Engineer: A loop phenylalanine, surrounded by side chains from both antibody chains, marks this site on a DeoR family transcriptional regulator from Enterobacteriaceae.

The target sequence is: MAKPSTSLLKRRLDIAEIVRKNGEIKVDDLAEMLAVSGVTIRNDLNYLEQQGYLKRSFGVAIYTAQAGAPV

The starting antibody Fv is: VH: EVQLVESGPGLVQPSQSLSITCTVSGFSPTSYLDHWVRQSPGKGLEWLGVILSAGRTMYNAAFISRLSITKDNSKSQVFFKMNSLQPNDTAVYYCDRLELGPPYFNYWGQGTLVTVSA VL: DVLMTQSPLSLPVSLGDQASISCRSSQTLSEDDGVVFLEWYLQKPGQSPKLLIYKASNRLYGVPDRFSGSGSGTDFTLKISRVEAEDLGVYYCFQNLKSSGTFGGGTKLEIK

Structure prediction before any mutation:
């Protein structure tokens, strides 16, 4: 039975922490840093954005200060 | 409530630099983008650049060689500098803030007219 | 650079009409995940512009639900289901897909 991958969950947590530490980071730089495809990084960022950890604009992932509970 | 006010020189001679200060009153509880936009009679709205709350900047490629956006968070001010102005740079210059929410809020200054002598 | 083309340039209406404003981009504004980096602004006469819609279809707080945005890829539409006097002005689309932004040329919504 396929569960959500532990490596997927870890990668998404790592991305959230990288964005938090940097405040703002280019999406393409994240993809390069993590050695993942553009599709993979954008799917991860979409998930994290929906959860309230970050926003995307101008090709940049932007840490959401005082992120409330995602809805 | 967040309010933005642009302060600029009004009249600029050709080849001189333009400096505009956007003073922000109020507190933004979320991450935000501070845009610079101008509006001339022949061109409508033209995006010039943006500075993000953590300081990253992006510029319109047509202006990148002569444009600098910086800020001083301790004074709640954003600084716009553009070099080598020519008459076709005559426009109303705006700063605006988009708070990334939730909820999203967008605040604009009243704009400041900059006229470059012919 | 991404070019943004709006139509019509002028849209005369009667109050209460439905209005439909088109914006077309020279490149897709949709990412692989379906997120669309397209915004709509309104500039009322004598005022600064204001953001109405972000990510093609999401209204900002306080924007009436008679405004609806739609579209993907290169074709986008803003609809106003019943035009009110406060809706008159110039509408601009704006793209922010990558490290630069581009406004469309504007559509003036005005009384017949």
């Amino acid at each position: 039975m396929a569960k959500p991958s532990t490596s997927l969950l870890k990668r998404r947590l790592d991305i959230a922490e990288i964005v938090r530490k940097n405040g703002e980071i280019k999406v393409d730089d994240l993809a390069e840093m993590l050695a993942v495809s553009g599709v993979t990084i954008r799917n991860d960022l979409n998930y994290l954005e929906q959860q309230g950890y970050l926003k995307r604009s101008f090709g940049v992932a932007i840490y959401t200060a005082q992120a409330g509970a995602p809805v | 409530e967040v309010q933005l006010v642009e302060s600029g020189p009004g009249l600029v001679q050709p080849s001189q630099s333009l400096s505009i200060t956007c003073t922000v009153s109020g507190f933004s509880p979320t991450s935000y983008l501070d845009h610079w936009v101008r509006q001339s009679p022949g061109k409508g709205l033209e995006w010039l650049g943006v500075i993000l709350s953590a300081g990253r900047t992006m510029y319109n490629a047509a202006f990148i060689s002569r444009l600098s956006i910086t800020k001083d968070n301790s004074k709640s001010q954003v600084f716009f500098k553009m070099n080598s102005l020519q008459p076709n740079d005559t426009a109303v210059y705006y700063c605006d803030r988009l708070e990334l929410g939730p909820p999203y809020f967008n605040y604009w200054g009243q704009g400041t007219l900059v006229t470059v002598s012919a | 650079d991404v070019l943004m083309t709006q139509s019509p340039l002028s849209l005369p209406v009667s109050l209460g009409d439905q209005a439909s404003i088109s914006c077309r981009s020279s490149q897709t504004l949709s990412e692989d995940d379906g997120v669309v980096f397209l915004e709509w602004y309104l500039q009322k006469p004598g005022q600064s512009p204001k953001l109405l819609i972000y990510k093609a279809s999401n209204r900002l707080y306080g924007v009436p639900d008679r405004f609806s945005g739609s579209g993907s890829g290169t074709d986008f539409t803003l609809k106003i289901s019943r035009v009110e006097a406060e809706d008159l002005g110039v509408y601009y689309c704006f793209q922010n897909l990558k490290s630069s932004g581009t406004f469309g040329g504007g559509t003036k919504l005005e009384i017949k």

Analyst: That is target Phe58, with numbering sequential along each chain rather than by an antibody scheme. Residues called heavy or light belong to the binder. Every structure here is modelled and every outcome predicted, not measured.

Engineer: Does changing heavy proline 29 to leucine and light serine 100 to proline weaken or strengthen the association?

Analyst: It greatly weakens the predicted association. Heavy Pro29 only grazes target Ala65 and Gln66, as light Ser100 does target Phe58. The variant has no reliable placement, so contacts cannot explain the loss, though removing and adding prolines may reshape both loops.

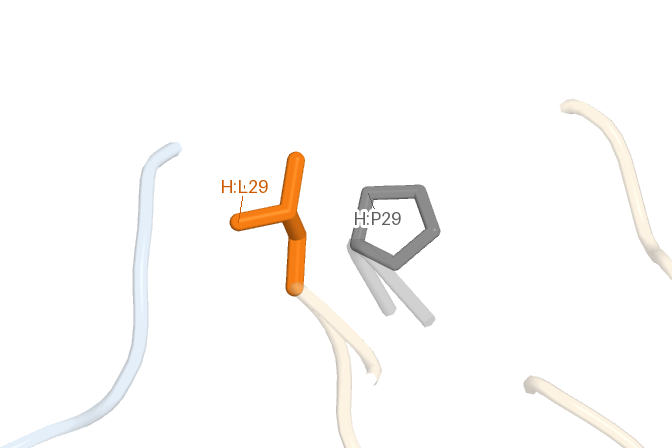
Heavy proline 29 to leucine, with no target residue near enough to draw; close-ups show old side chains gray, new ones orange and target residues blue. Dashes in these pictures mark polar contacts in a single prediction; the discussion ignores those that don't recur across predictions.

Engineer: How would you describe the impact of heavy proline 102 to isoleucine with light serine 99 to aspartate?

Analyst: Positive, by prediction. Both original residues merely brush the target. Now heavy Ile102 makes a backbone hydrogen bond to target Gln66, while light Asp99 forms a salt bridge with target Lys26 and pairs backbones with target Phe58. Light Lys98 also bridges to target Asp28. Either substitution could be responsible, and both carry forward.

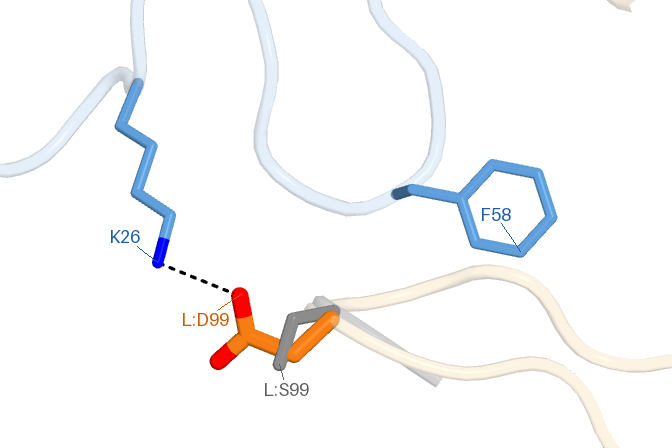
Light serine 99 to aspartate, with target Lys26 and Phe58.

Engineer: How does light lysine 55 to arginine stack up against the best design so far?

Analyst: Ahead on predicted binding, so it is kept. Arginine preserves the salt bridge to target Glu49 and adds a hydrogen bond to the backbone of target Arg56, plausibly because its broad guanidinium group can serve both partners. Light Asp33 also gains packing against target Arg42 and a hydrogen bond to target Asn46.

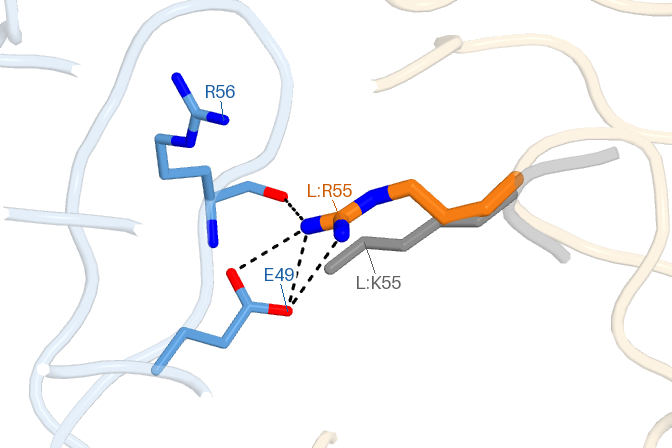
Light lysine 55 to arginine, with target Glu49 and Arg56.

Engineer: Is heavy proline 29 to serine with light aspartate 99 to glutamate an upgrade or a downgrade?

Analyst: A predicted downgrade. Heavy position 29 makes no lasting contact either way. Light Glu99 still bridges to target Lys26 but loses the backbone bond to target Phe58, and light Lys98 approaches the like-charged target Arg42. The longer acid may displace the loop, although its effect is not isolated.

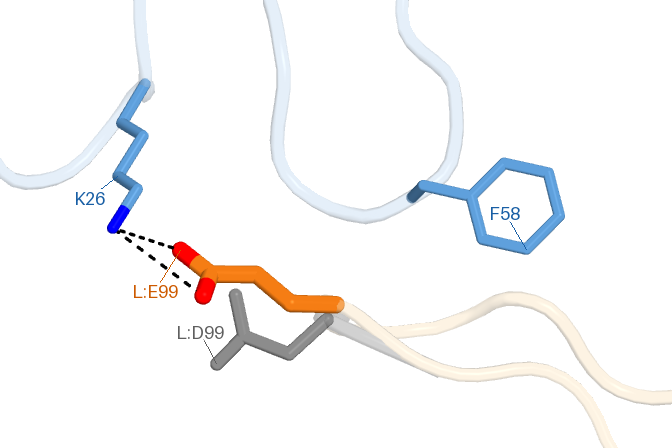
Light aspartate 99 to glutamate, with target Lys26 and Phe58.

Engineer: Rate light phenylalanine 37 to tyrosine plus light serine 100 to arginine as positive, negative or null for affinity.

Analyst: Negative, in the prediction. Light Phe37 rests against target Arg56, which tyrosine hardly reaches, and light position 100 still only skims target Phe58. Nearby, light Leu97 loses its backbone bond to target Gly59, and the salt bridges to target Asp28 and Lys26 disappear.

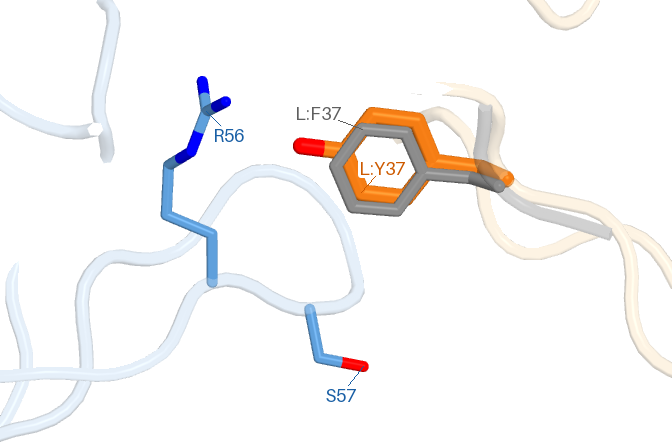
Light phenylalanine 37 to tyrosine, with target Arg56 and Ser57.

Engineer: Does heavy serine 31 to methionine with light serine 100 to valine weaken or strengthen binding?

Analyst: It weakens predicted binding sharply. Heavy Ser31 hydrogen-bonds to the backbone of target Tyr63; methionine, lacking a hydroxyl, lies against target Gly23 and Ile62 instead. Light Val100 stays marginal, and the bond to target Asn46 goes. Nonpolar contact may be a poor exchange here.

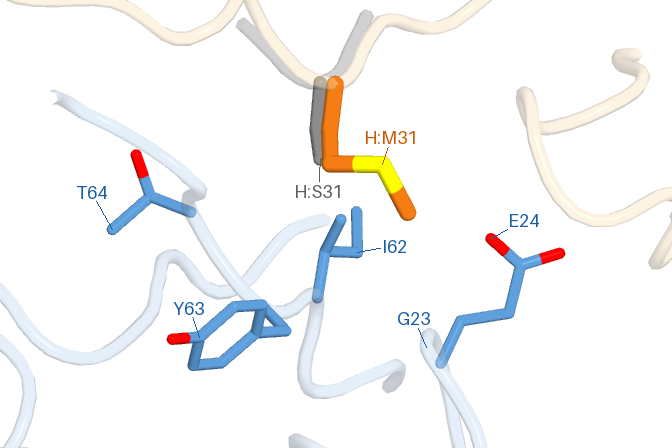
Heavy serine 31 to methionine, with target Gly23, Ile62 and Tyr63.

Engineer: What is the impact of light serine 100 to alanine alone?

Analyst: Negligible, as computed, so serine stays. Both residues just graze target Phe58, suggesting the hydroxyl matters little. Light Asp33 loses its bond to target Asn46 here too, so that bond seems dispensable.

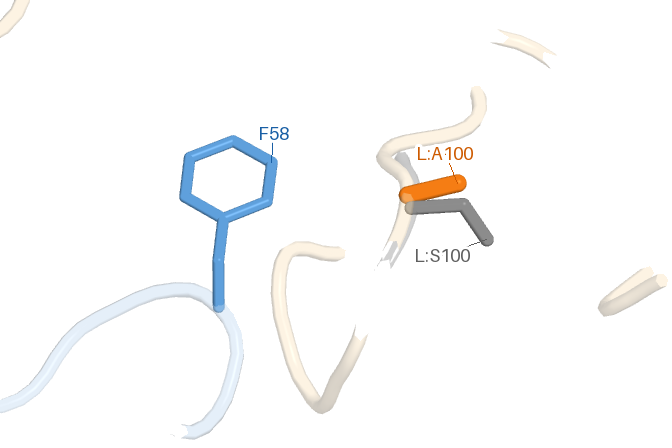
Light serine 100 to alanine, with target Phe58.

Engineer: How does heavy serine 31 to threonine with heavy leucine 100 to phenylalanine compare with the best design so far?

Analyst: Behind it in predicted binding. Threonine keeps the bond to target Tyr63 and adds contact with target Thr64. Phenylalanine, like leucine, sits against target Lys55 and Ile62, but its backbone bond switches from target Lys55 to Gln66. With so much preserved, the contacts offer no clear explanation.

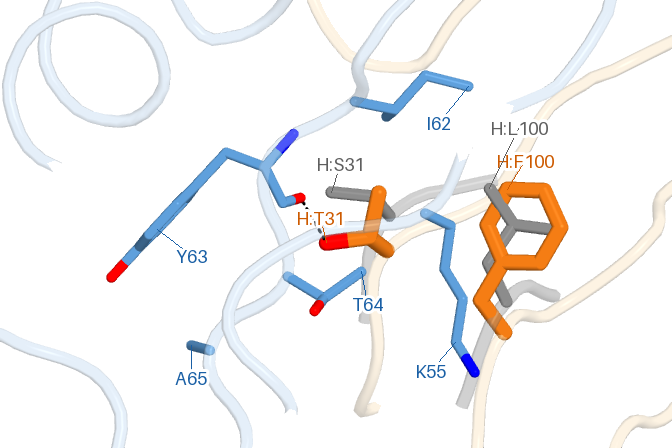
Heavy leucine 100 to phenylalanine and heavy serine 31 to threonine, with target Lys55, Ile62, Tyr63 and Thr64.

Engineer: Is heavy methionine 58 to threonine an upgrade or a downgrade?

Analyst: A large predicted downgrade. Methionine's long, flexible side chain covers target Phe58 and Val60, which the short, branched threonine apparently cannot reach. The effect spreads across chains: light Leu97 and Asp99 lose their backbone bonds to that target loop, and the salt bridge to target Lys26 breaks.

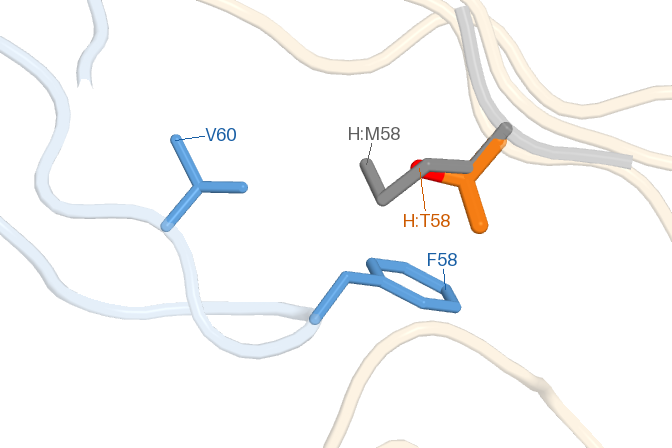
Heavy methionine 58 to threonine, with target Phe58 and Val60.

Engineer: How do you rate heavy threonine 30 to serine plus light phenylalanine 37 to proline for affinity?

Analyst: Strongly negative, by prediction. The heavy substitution gives up only a faint touch on target Thr64. Proline removes the ring lying against target Arg56 and may distort its loop, since light Asp32 loses its salt bridge to target Arg42. Light Asn96 also loses its backbone bond to target Phe58.

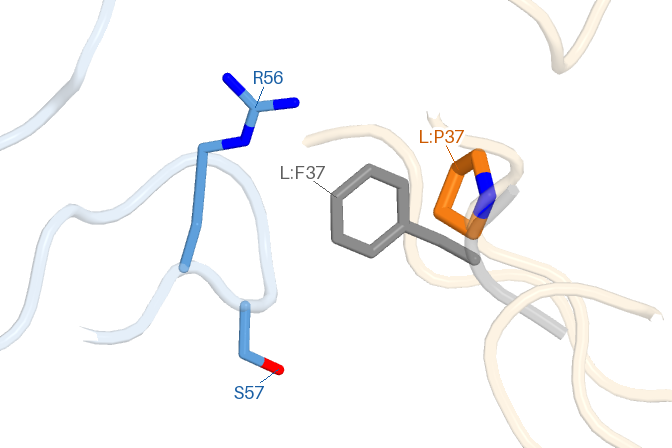
Light phenylalanine 37 to proline, with target Arg56 and Ser57.

Engineer: Does light glutamate 31 to arginine weaken or strengthen the association?

Analyst: The modelled association is much weaker. Glutamate lies along target Arg42 and pairs with its charge, whereas arginine scarcely meets it, probably because the positive charges repel. Light Asp99's backbone bond to target Phe58 also goes.

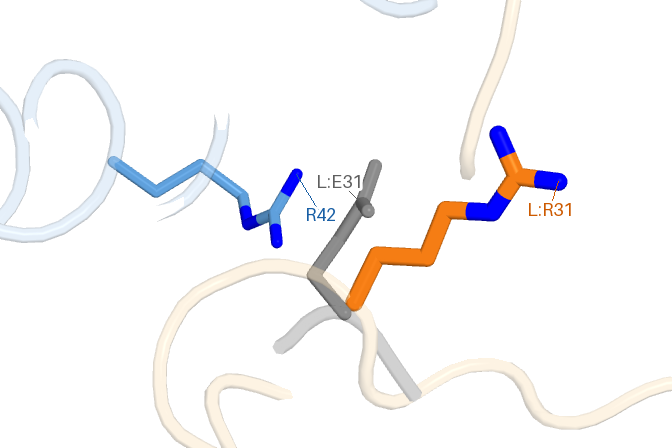
Light glutamate 31 to arginine, with target Arg42.

Engineer: How would you describe the impact of heavy leucine 33 to glutamine with heavy leucine 52 to arginine?

Analyst: Very negative, as predicted. Heavy Leu33 presses against target Phe58, and heavy Leu52 against target Glu24, Val60 and Ile62. Polar replacements probably suit this largely hydrophobic patch badly, but no dependable arrangement emerges to show their contacts.

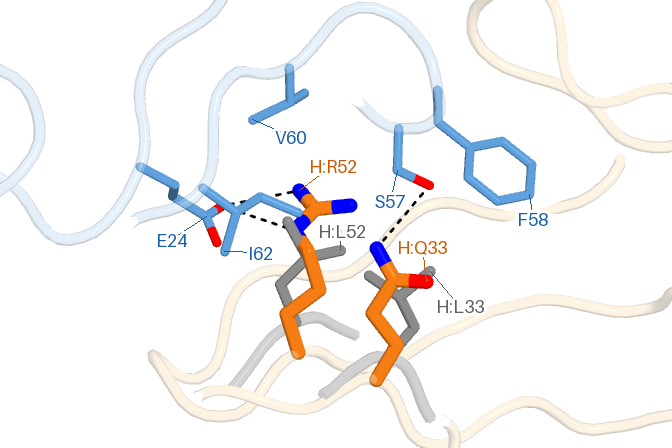
Heavy leucine 52 to arginine and heavy leucine 33 to glutamine, with target Glu24, Phe58, Val60 and Ile62.

Engineer: How does light phenylalanine 37 to tyrosine stack up on its own?

Analyst: It is predicted to trail the best design so far. Packing against target Arg56 fades to glancing contact with it and target Ser57. The added hydroxyl seems poorly accommodated, and could account for some of the earlier paired loss.

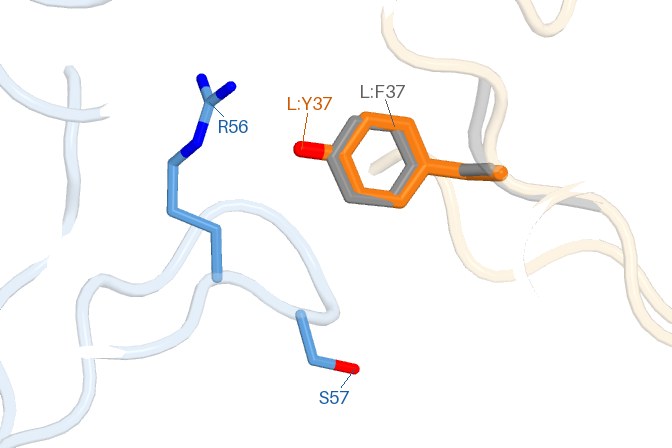
Light phenylalanine 37 to tyrosine, with target Arg56 and Ser57.

Engineer: Is heavy leucine 33 to valine with heavy leucine 100 to aspartate an upgrade or a downgrade?

Analyst: A steep predicted downgrade, with the binder's placement too uncertain to read contacts. Valine may fall short of target Phe58. Aspartate might seem suited to target Lys55, but it sacrifices leucine's nonpolar surface against that residue and target Ile62. Either could be responsible.

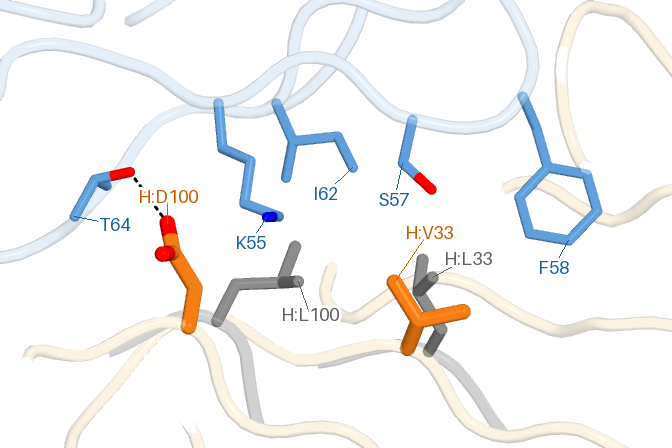
Heavy leucine 100 to aspartate and heavy leucine 33 to valine, with target Lys55, Phe58 and Ile62.

Engineer: Rate light arginine 55 back to lysine plus light leucine 97 to phenylalanine.

Analyst: Negative for expected affinity. Lysine holds target Glu49 but drops the bond to target Arg56's backbone, consistent with arginine's earlier advantage. Light Phe97 retains the backbone bond to target Gly59, yet light Asp99 loses its links to target Lys26 and Phe58, so both substitutions may contribute.

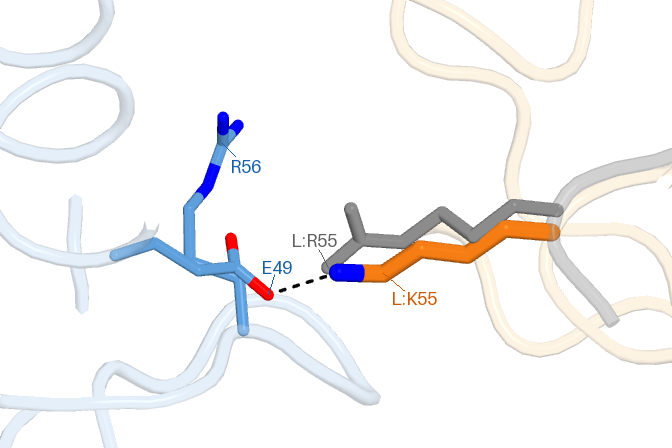
Light arginine 55 to lysine, with target Glu49 and Arg56.

Engineer: Does heavy serine 53 to asparagine with light aspartate 33 to asparagine weaken or strengthen binding?

Analyst: It strengthens predicted binding, and both are kept. Heavy position 53 goes from brushing target Glu24 to bonding it through the backbone. Neutral light Asn33 trades aspartate's links to target Asn46 and Arg56 for a hydrogen bond to target Arg42's backbone, while light Glu31 moves its salt bridge from target Arg42 to Arg56. Light Asp99 loses its salt bridge and backbone bond. Less crowding of acids in the first light loop may help, but neither substitution is isolated.

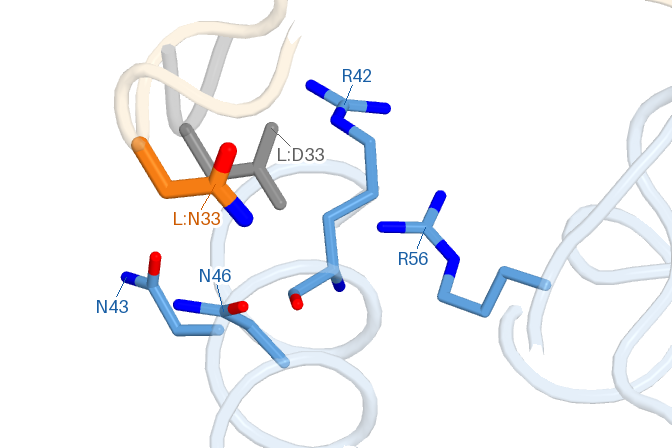
Light aspartate 33 to asparagine, with target Arg42, Asn43, Asn46 and Arg56.

Engineer: What is the impact of heavy serine 31 to histidine with light glutamate 31 to tryptophan?

Analyst: Severely negative, by prediction, and the binder shifts. Histidine abandons the bond to target Tyr63 for contact with target Ile25, Asp29 and Met33. Tryptophan leaves target Arg42 and Arg56 for Gly68 and Ala69, and heavy Leu33 comes off target Phe58. The bulky rings may not fit the original arrangement.

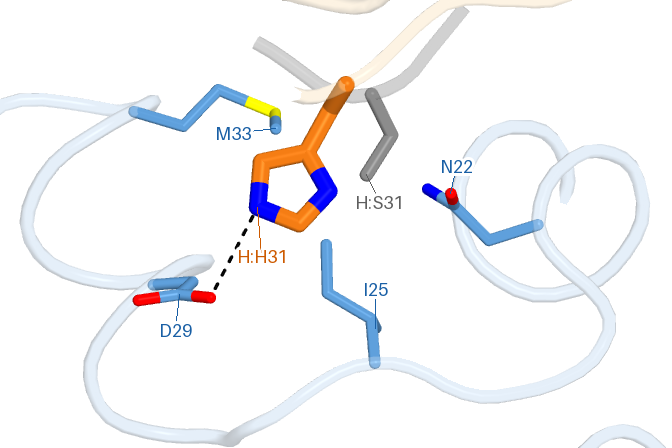
Heavy serine 31 to histidine, with the old binder overlaid on the new pose and target Asn22, Ile25, Asp29 and Met33.

Engineer: Which design is best overall?

Analyst: The one combining heavy Asn53 and Ile102 with light Asn33, Arg55 and Asp99. It is predicted to bind far better than the start, with a confidently modelled interface.

Its sequence is: VH: EVQLVESGPGLVQPSQSLSITCTVSGFSPTSYLDHWVRQSPGKGLEWLGVILNAGRTMYNAAFISRLSITKDNSKSQVFFKMNSLQPNDTAVYYCDRLELGIPYFNYWGQGTLVTVSA VL: DVLMTQSPLSLPVSLGDQASISCRSSQTLSEDNGVVFLEWYLQKPGQSPKLLIYRASNRLYGVPDRFSGSGSGTDFTLKISRVEAEDLGVYYCFQNLKDSGTFGGGTKLEIK

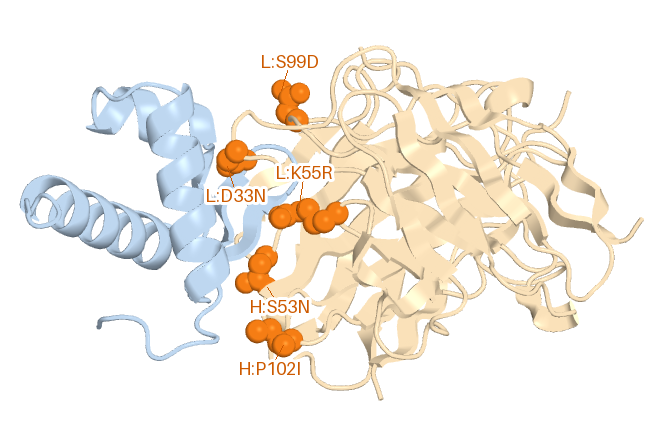
The final complex, with the target pale blue, the binder pale orange and substituted side chains as orange spheres.

Engineer: What does this target want from a binder?

Analyst: The predictions favor a largely hydrophobic pocket for target Phe58, built from heavy Leu33, His35, Trp47 and Val50 and light Phe94 and Asn96, with heavy Leu52 and Leu100 covering target Ile62. They also prefer methionine over threonine at heavy 58, although its contacts are not evident in the final complex.

Around that core, they favor heavy backbone bonds to target Glu24, a small hydroxyl at heavy 31, phenylalanine at light 37 and arginine at light 55. Acids at light 31 and 32 suit the target's arginines, while light 33 can be neutral. They disfavor positive charge facing target Arg42, and variants that put polar groups into the hydrophobic patch, bulk at heavy 31 or new prolines in the light loops.